# Changing a minibinder against a Reinekea CBS-domain protein

The starting design was a helical minibinder of 72 residues that rested its third and fourth helices against a CBS-domain-containing protein from Reinekea.

Target: MTVSTIMTRKVQTLTPENSFETVREIFRKVSFHHLVVVNDHNELKGILSDRDMMAQIALWLDRNNGESFTDFLPRLTVGDVMTRDVITVDAETPIDTASVLLLENRISSLPVIDVDQKVIGIVTWKDLLKYYVYE

Starting design: MSAFLEAIDKVLRRQAGAPNPILLAYVRRVYAEHGGDVIATARTVRDERGPEIDDEIGVAFLRAAVEAKRAQ

Computed backbone of the complex, before any changes:
């Protein structure tokens, strides 16, 4: 059994140029906590989590001497915050291999890419857990 | 307390900075109902409370399920 059999194929994506306001709106509407970042050619550039957003807010609080949060937030882009060193898999990766990668690296999701670095899906801890408890 | 329940408790304590007795009590009850079967517990919690489980707790359930499968 490979990643292709369990992966989510419709991936919500962002670009590095998207603003944090756009990201907040997306996270408000969806139940998942990670967004894949791609360029205009759907090539993977990064991954962004709601925890990454919280970390940036914490850094702002440490450094800020009076700038309001509503003035700060529009100045941030996805590219400023995203994790660039993304652990990925391909469609032919065995499910057990993907599980080990996720657990060993303490991450909750794995973008699935093809040979051209284009995003074709995503595998989450939810997809993997479903496999182990029902297979 | 089983190793499984201890692992879940540790994650819950880290997240809240204090015990989370409501969720832990639920998981413990399901675990006991299944006679300590980790896979059956993870399945039931996923089915009943999946949308309520955050990523950190979910990864802990995944780790436990993978380990239980390897022991079989």
């Amino acid at each position: 059994m490979t990643v292709s059999t369990i992966m989510t194929r419709k991936v919500q994506t962002l670009t590095p140029e998207n603003s944090f306001e756009t990201v907040r709106e997306i996270f408000r509407k969806v139940s998942f906590h990670h967004l894949v970042v791609v360029n205009d050619h759907n090539e993977l550039k990064g991954i962004l989590s709601d925890r990454d957003m919280m970390a940036q807010i914490a850094l702002w609080l440490d450094r800020n001497n009076g700038e309001s949060f509503t003035d700060f937030l529009p100045r941030l882009t996805v590219g400023d915050v995203m994790t660039r060193d993304v652990i990925t898999v391909d469609a032919e990766t065995p499910i057990d291999t993907a599980s080990v990668l996720l657990l060993e690296n303490r991450i909750s999701s794995l973008p699935v890419i093809d040979v051209d670095q284009k995003v074709i899906g995503i595998v989450t801890w939810k997809d993997l857990l479903k496999y182990y408890v029902y297979e | 307390m089983s190793a499984f329940l201890e692992a879940i408790d540790k994650v819950l304590r880290r997240q809240a900075g204090a015990p989370n007795p409501i969720l832990l009590a639920y998981v413990r009850r399901v675990y006991a109902e299944h006679g300590g079967d980790v896979i059956a517990t993870a399945r039931t919690v996923r089915d009943e409370r999946g949308p309520e489980i955050d990523d950190e707790i979910g990864v802990a359930f995944l780790r436990a399920a993978v380990e239980a499968k390897r022991a079989q």

On binder helix 4, Leu62 sat among the target's Leu103, Trp125, Leu128, Leu129 and Tyr132, while Asp55 hydrogen-bonded to target Ser108 and Trp125. From binder helix 3, Ile39, Arg43 and Asp47 covered target Val133 and Tyr134.

All structures and outcomes here were computed, not measured, and reflect how a structure prediction model rated each interface. Each step was compared with the baseline, the best design up to that point.

## Step 1: R43E, D47L, G58P and L62F

Predicted affinity fell sharply with R43E, D47L, G58P and L62F, and no reliable pose emerged. The changes removed side chains that had hydrogen-bonded to target Val133 and Tyr134, put proline inside helix 4 and enlarged the central leucine. Any could have been responsible.

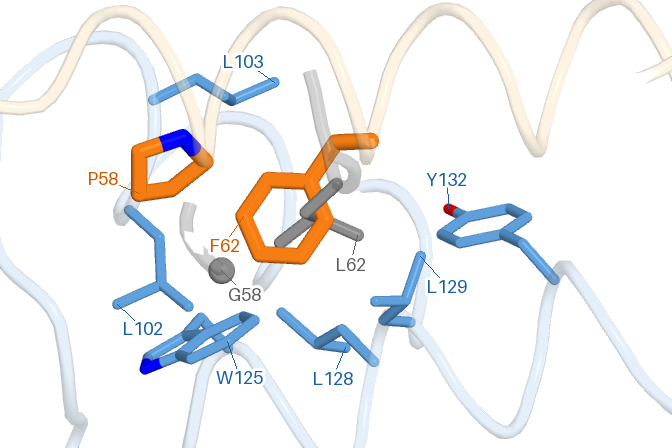
L62F and G58P near target Leu103, Trp125 and Tyr132, with old side chains gray, new ones orange and target residues blue. In every panel, a dashed line is a polar contact in that particular model; the text counts only contacts that most of the models share.

## Step 2: V59R

V59R was expected to give a weaker binder. The helix 4 valine had touched target Leu102, Ser108 and Trp125, whereas arginine left the tryptophan and hydrogen-bonded to target Ser108 and the Ile107 backbone. Binder Arg63 lost its hydrogen bond to target Leu103, and binder Val66 its contact there, perhaps outweighing the gains.

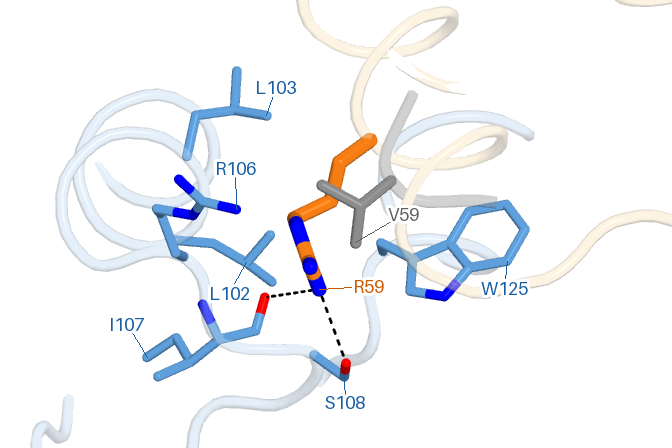
V59R beside target Leu102, Ile107 and Ser108.

## Step 3: K69E

With K69E, the model found binding far less likely. The helix 4 lysine had leaned on target Tyr132, and the variant could not be placed with confidence. A negative charge may be unwelcome near the target's terminal Glu135.

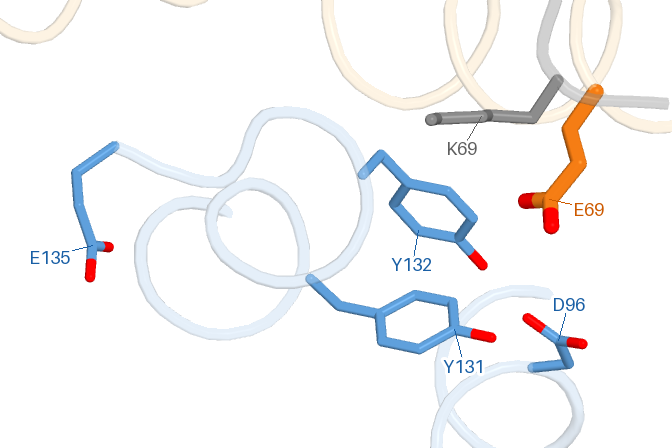
K69E beside target Tyr132 and Glu135.

## Step 4: K69M

The calculation strongly disfavored K69M. Methionine could in principle rest on target Tyr132 as lysine had, yet the pose became uncertain, suggesting that a long side chain without positive charge was insufficient.

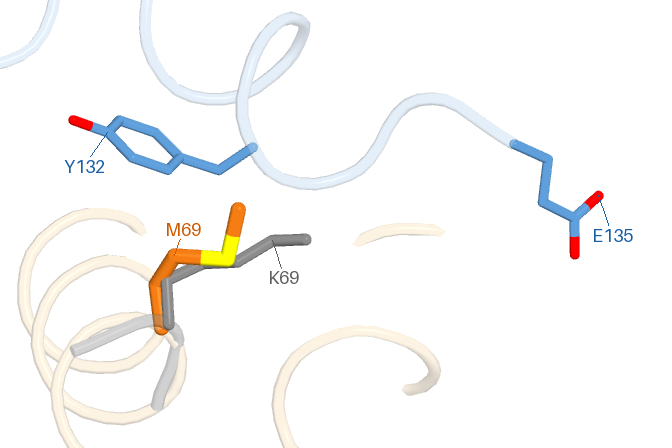
K69M beside target Tyr132 and Glu135.

## Step 5: K69R

K69R raised predicted affinity and became the baseline. Arginine kept the contact with target Tyr132 and added a hydrogen bond to its backbone, while binder Phe61 gained contact with target Leu129. Arginine's longer reach, with the charge preserved, probably helped.

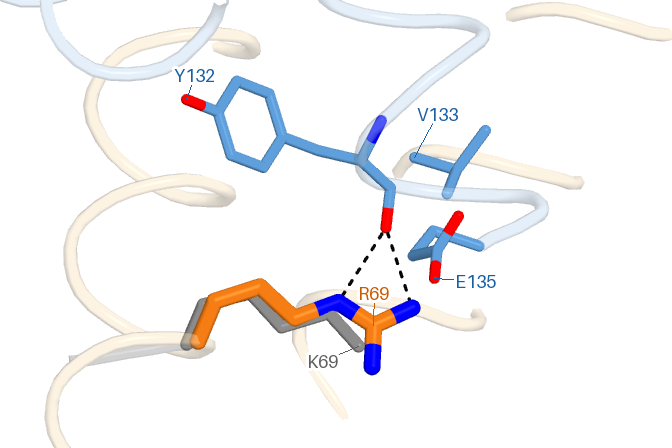
K69R beside target Tyr132, Val133 and Glu135.

## Step 6: D54E, E56H, L62Y and R69Q

A much weaker binder was expected from D54E, E56H, L62Y and R69Q. No dependable pose explained why. Tyrosine may have crowded the hydrophobic patch that held binder Leu62, and the arginine bonded to target Tyr132 was gone.

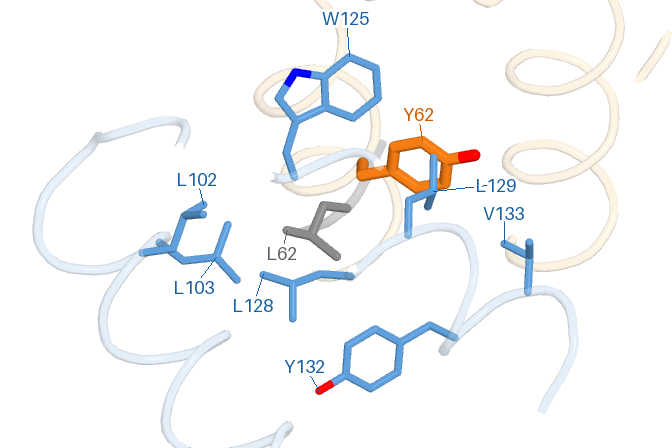
L62Y, laid onto the earlier pose, among target Leu103, Trp125 and Tyr132.

## Step 7: R43E

R43E alone lowered predicted affinity steeply. The helix 3 arginine had lain against target Val133 and Tyr134, hydrogen-bonding to the Val133 backbone. Glutamate instead formed a salt bridge with target Lys126 in a shifted pose, and binder Asp47 lost its bond to target Tyr134. The new charge pair apparently could not compensate.

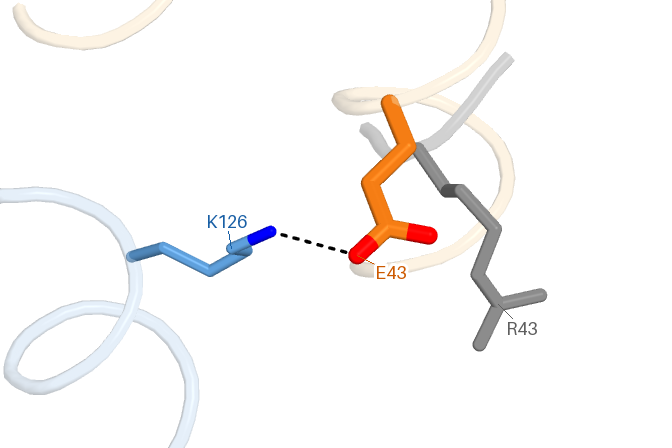
R43E beside target Lys126, with the old binder laid onto the new pose.

## Step 8: R43V

By the model, R43V was far less likely to bind, and its placement was unresolved. Valine's short, nonpolar side chain cannot reproduce the hydrogen bond to target Val133, a plausible cause.

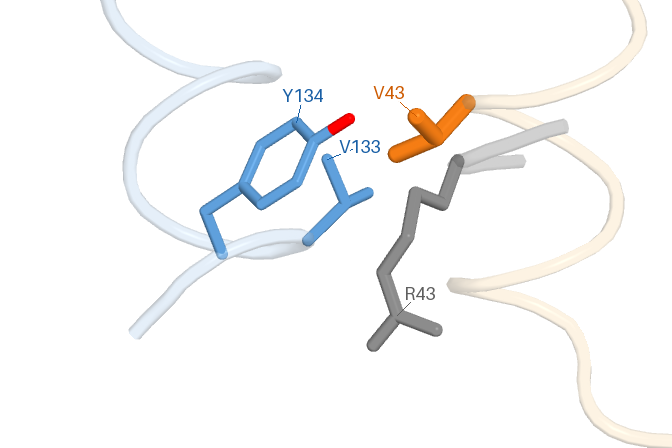
R43V, laid onto the earlier pose, near target Val133 and Tyr134.

## Step 9: Q15N, R43E, D54Y and D55N

Together, Q15N, R43E, D54Y and D55N were disfavored by the calculation. Binder Glu43 again paired with target Lys126 in a shifted pose. The loop's new Tyr54 rested on target Trp125, while binder Asn55 kept the hydrogen bond to that tryptophan but lost the one to target Ser108. Binder position 15 made no lasting contact either way.

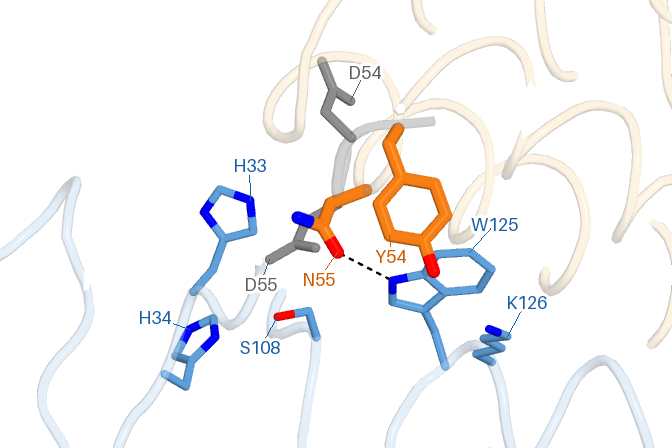
D55N and D54Y near target Ser108, Trp125 and Lys126.

## Step 10: R46K

Predicted affinity dropped markedly with R46K. Like arginine, the helix 3 lysine touched target Leu129 and Lys130, although binder Phe61 lost contact with Leu129. These small differences did not explain so large a drop.

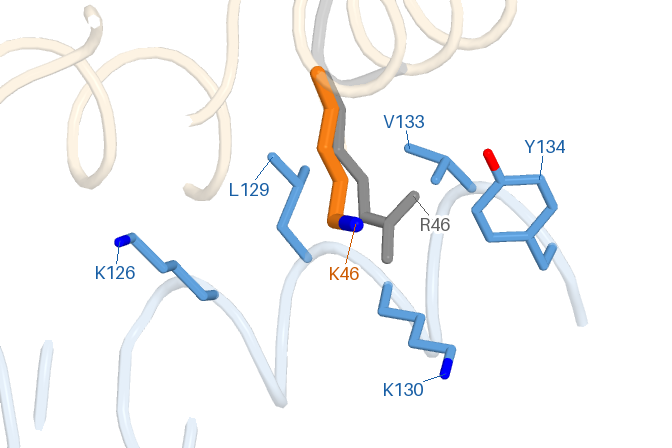
R46K beside target Leu129 and Lys130.

## Step 11: R43K

R43K was expected to bind much more weakly. Lysine retained the charge and the packing against target Val133 and Tyr134, but not the backbone hydrogen bond, and binder Phe61 again left target Leu129. Arginine's bonding geometry seemed to matter beyond its charge.

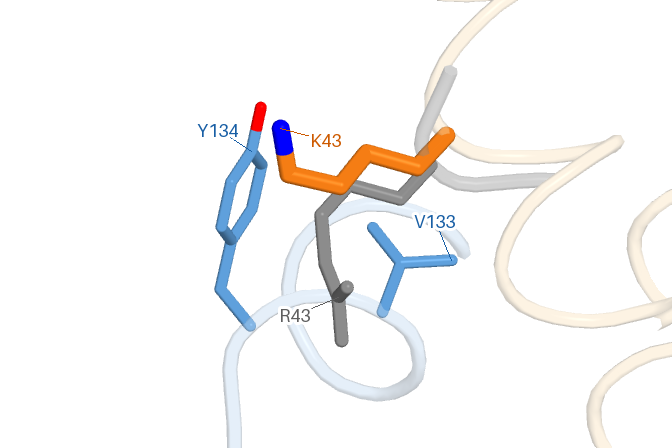
R43K beside target Val133 and Tyr134.

## Step 12: Q15N, I39M, D55E and E56Q

The model rated Q15N, I39M, D55E and E56Q together far less likely to bind and gave no trustworthy pose. Of the replaced residues, only Ile39 and Asp55 had held steady contacts. Lengthening the aspartate may have spoiled its bonds to target Ser108 and Trp125, but that change was not isolated.

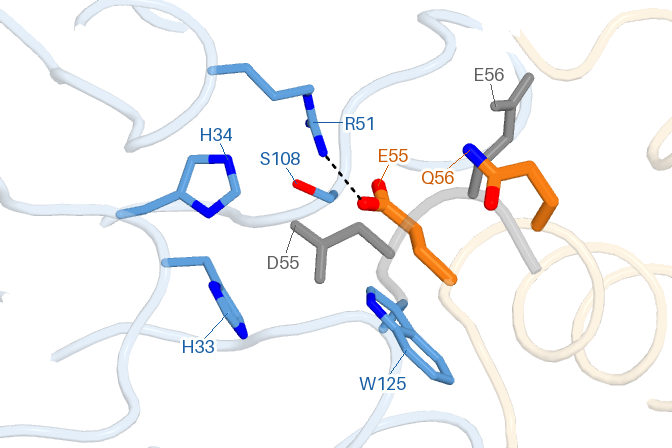
D55E and E56Q near target Arg51, Ser108 and Trp125.

## Step 13: A25E, R46L, I53L and V59R

Predicted affinity rose with A25E, R46L, I53L and V59R, and all four joined K69R in the baseline. Binder Leu46 removed a positive charge beside target Lys130 and extended its packing to target Lys126 and Tyr134. Binder Leu53 stayed on target Trp125, and Glu25, on helix 2, made no steady contact.

Binder Arg59 bonded to target Ile107 and Ser108 as in step 2, with the same losses at target Leu103. Since V59R alone had been disfavored in the starting design, its context probably mattered, but no single change could take the credit.

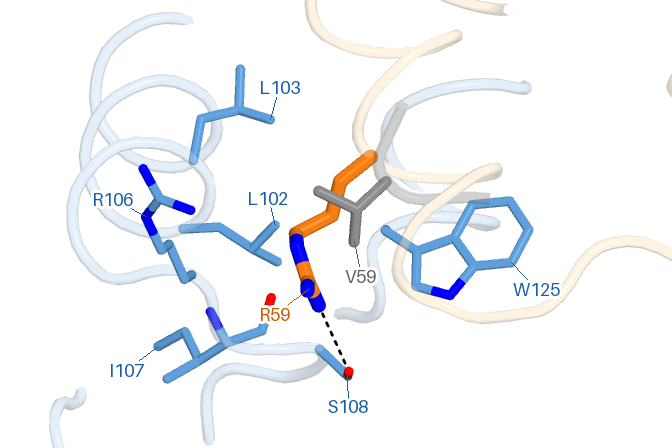
V59R beside target Arg106, Ile107 and Ser108.

## Step 14: A42G, D55N, F61Y and R63F

The calculation heavily disfavored A42G, D55N, F61Y and R63F, leaving the pose uncertain. Glycine may have loosened helix 3, asparagine may have altered the bonds to target Ser108 and Trp125, and the new rings may have fitted poorly against target Leu129 and Leu103.

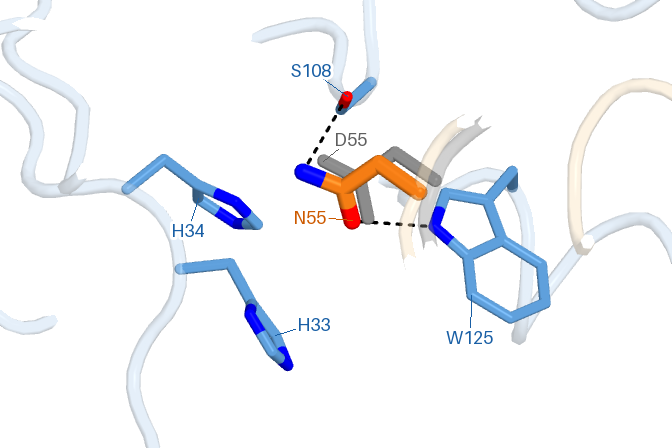
D55N near target His34, Ser108 and Trp125.

## Step 15: L46V, R59E, F61V and R63M

L46V, R59E, F61V and R63M yielded a design expected to bind far more weakly. Binder Glu59 kept a hydrogen bond to target Ser108 but lost the one to Ile107, and binder Val46 no longer reached target Lys126 or Lys130. Binder Arg14 gained a bond to the target's Leu103 backbone, but approached target Arg106, a possible source of repulsion.

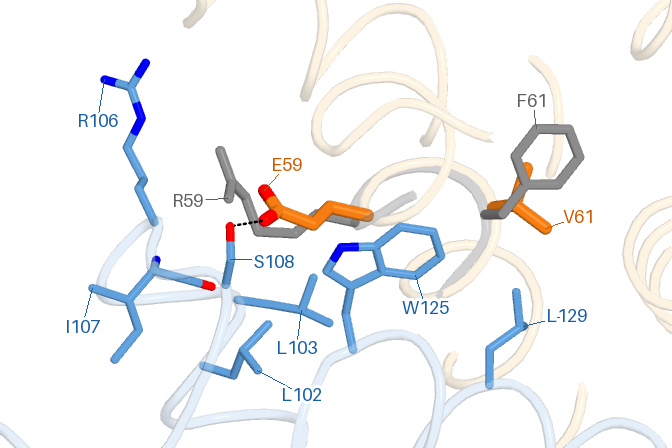
R59E and F61V near target Ser108, Trp125 and Leu129.

## Step 16: L53A, G58T, R59P and R69P

With L53A, G58T, R59P and R69P, predicted affinity plunged and no credible pose remained. Prolines replaced arginines that had bonded to target Ile107, Ser108 and Tyr132, and may also have distorted helix 4. Alanine offered target Trp125 less surface.

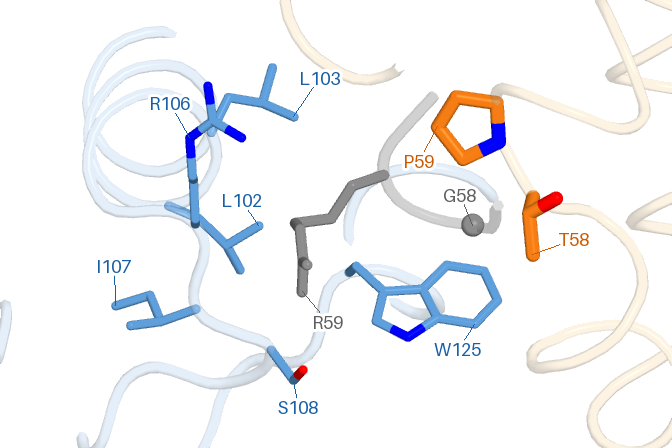
R59P and G58T, laid onto the earlier pose, near target Ile107, Ser108 and Trp125.

## Step 17: V66I

V66I left predicted affinity essentially unchanged, so the baseline kept valine. Either helix 4 side chain touched target Tyr132, and with isoleucine, binder Ala65 lost its contact there. The extra carbon apparently added little.

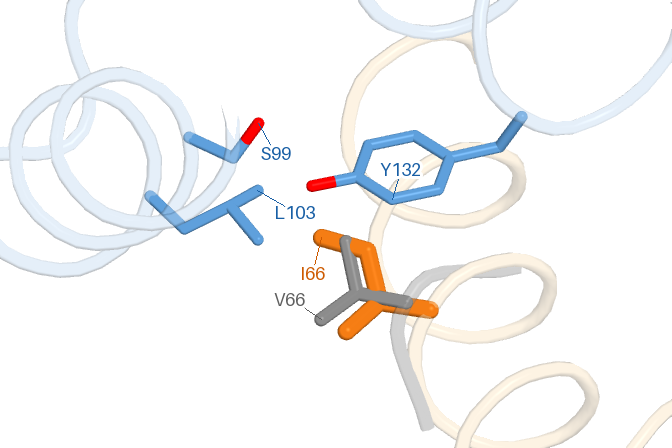
V66I near target Ser99, Leu103 and Tyr132.

## Step 18: L46F, D55S, F61Q and R63V

Binding became much less likely, by the model, with L46F, D55S, F61Q and R63V. Without a reliable pose the cause stayed open. Phenylalanine may have been too bulky beside target Lys130, serine too short to bridge target Ser108 and Trp125, or glutamine too polar for target Leu129.

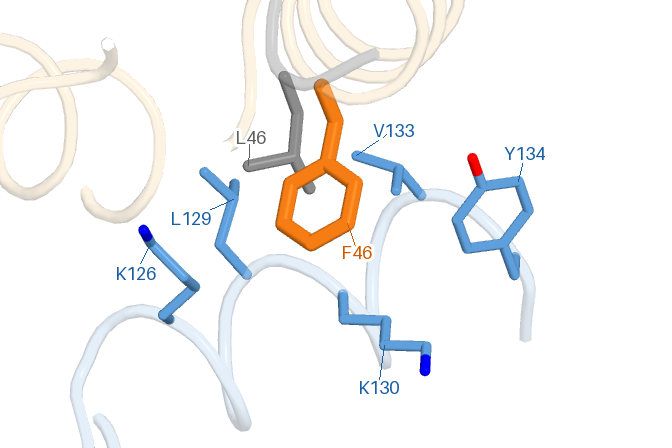
L46F near target Lys126, Leu129 and Lys130.

## The resulting design: A25E, R46L, I53L, V59R and K69R

The best design came from step 13. It had a confidently predicted interface and was expected to be a much stronger binder than the start.

Final design: MSAFLEAIDKVLRRQAGAPNPILLEYVRRVYAEHGGDVIATARTVLDERGPELDDEIGRAFLRAAVEARRAQ

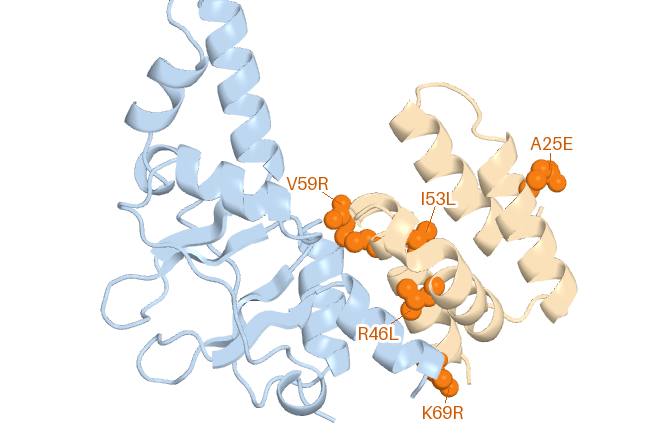
The final complex, with the target pale blue, the binder pale orange and side chains that differ from the start as orange spheres.

## What the predictions favored

The predictions favored a hydrophobic center with hydrogen bonds around it. Binder Leu62 filled the patch lined by target Leu103, Trp125, Leu128, Leu129 and Tyr132, supported by binder Leu53, Phe61 and Val66. Arginine was preferred at binder positions 43 and 69, where it bonded to the backbone of target Val133 and Tyr132. Single changes showed that even lysine fell short at both.

Other preferences rested on combined changes and were less certain: aspartate at binder position 55 for target Ser108 and Trp125, and leucine at 46 accompanied by arginine at 59. The calculation argued against glutamate or valine at binder position 43, lysine at 46, and glutamate or methionine at 69. It also disfavored every combination that replaced binder Asp55, put an aromatic ring at 62 or introduced proline into helix 4.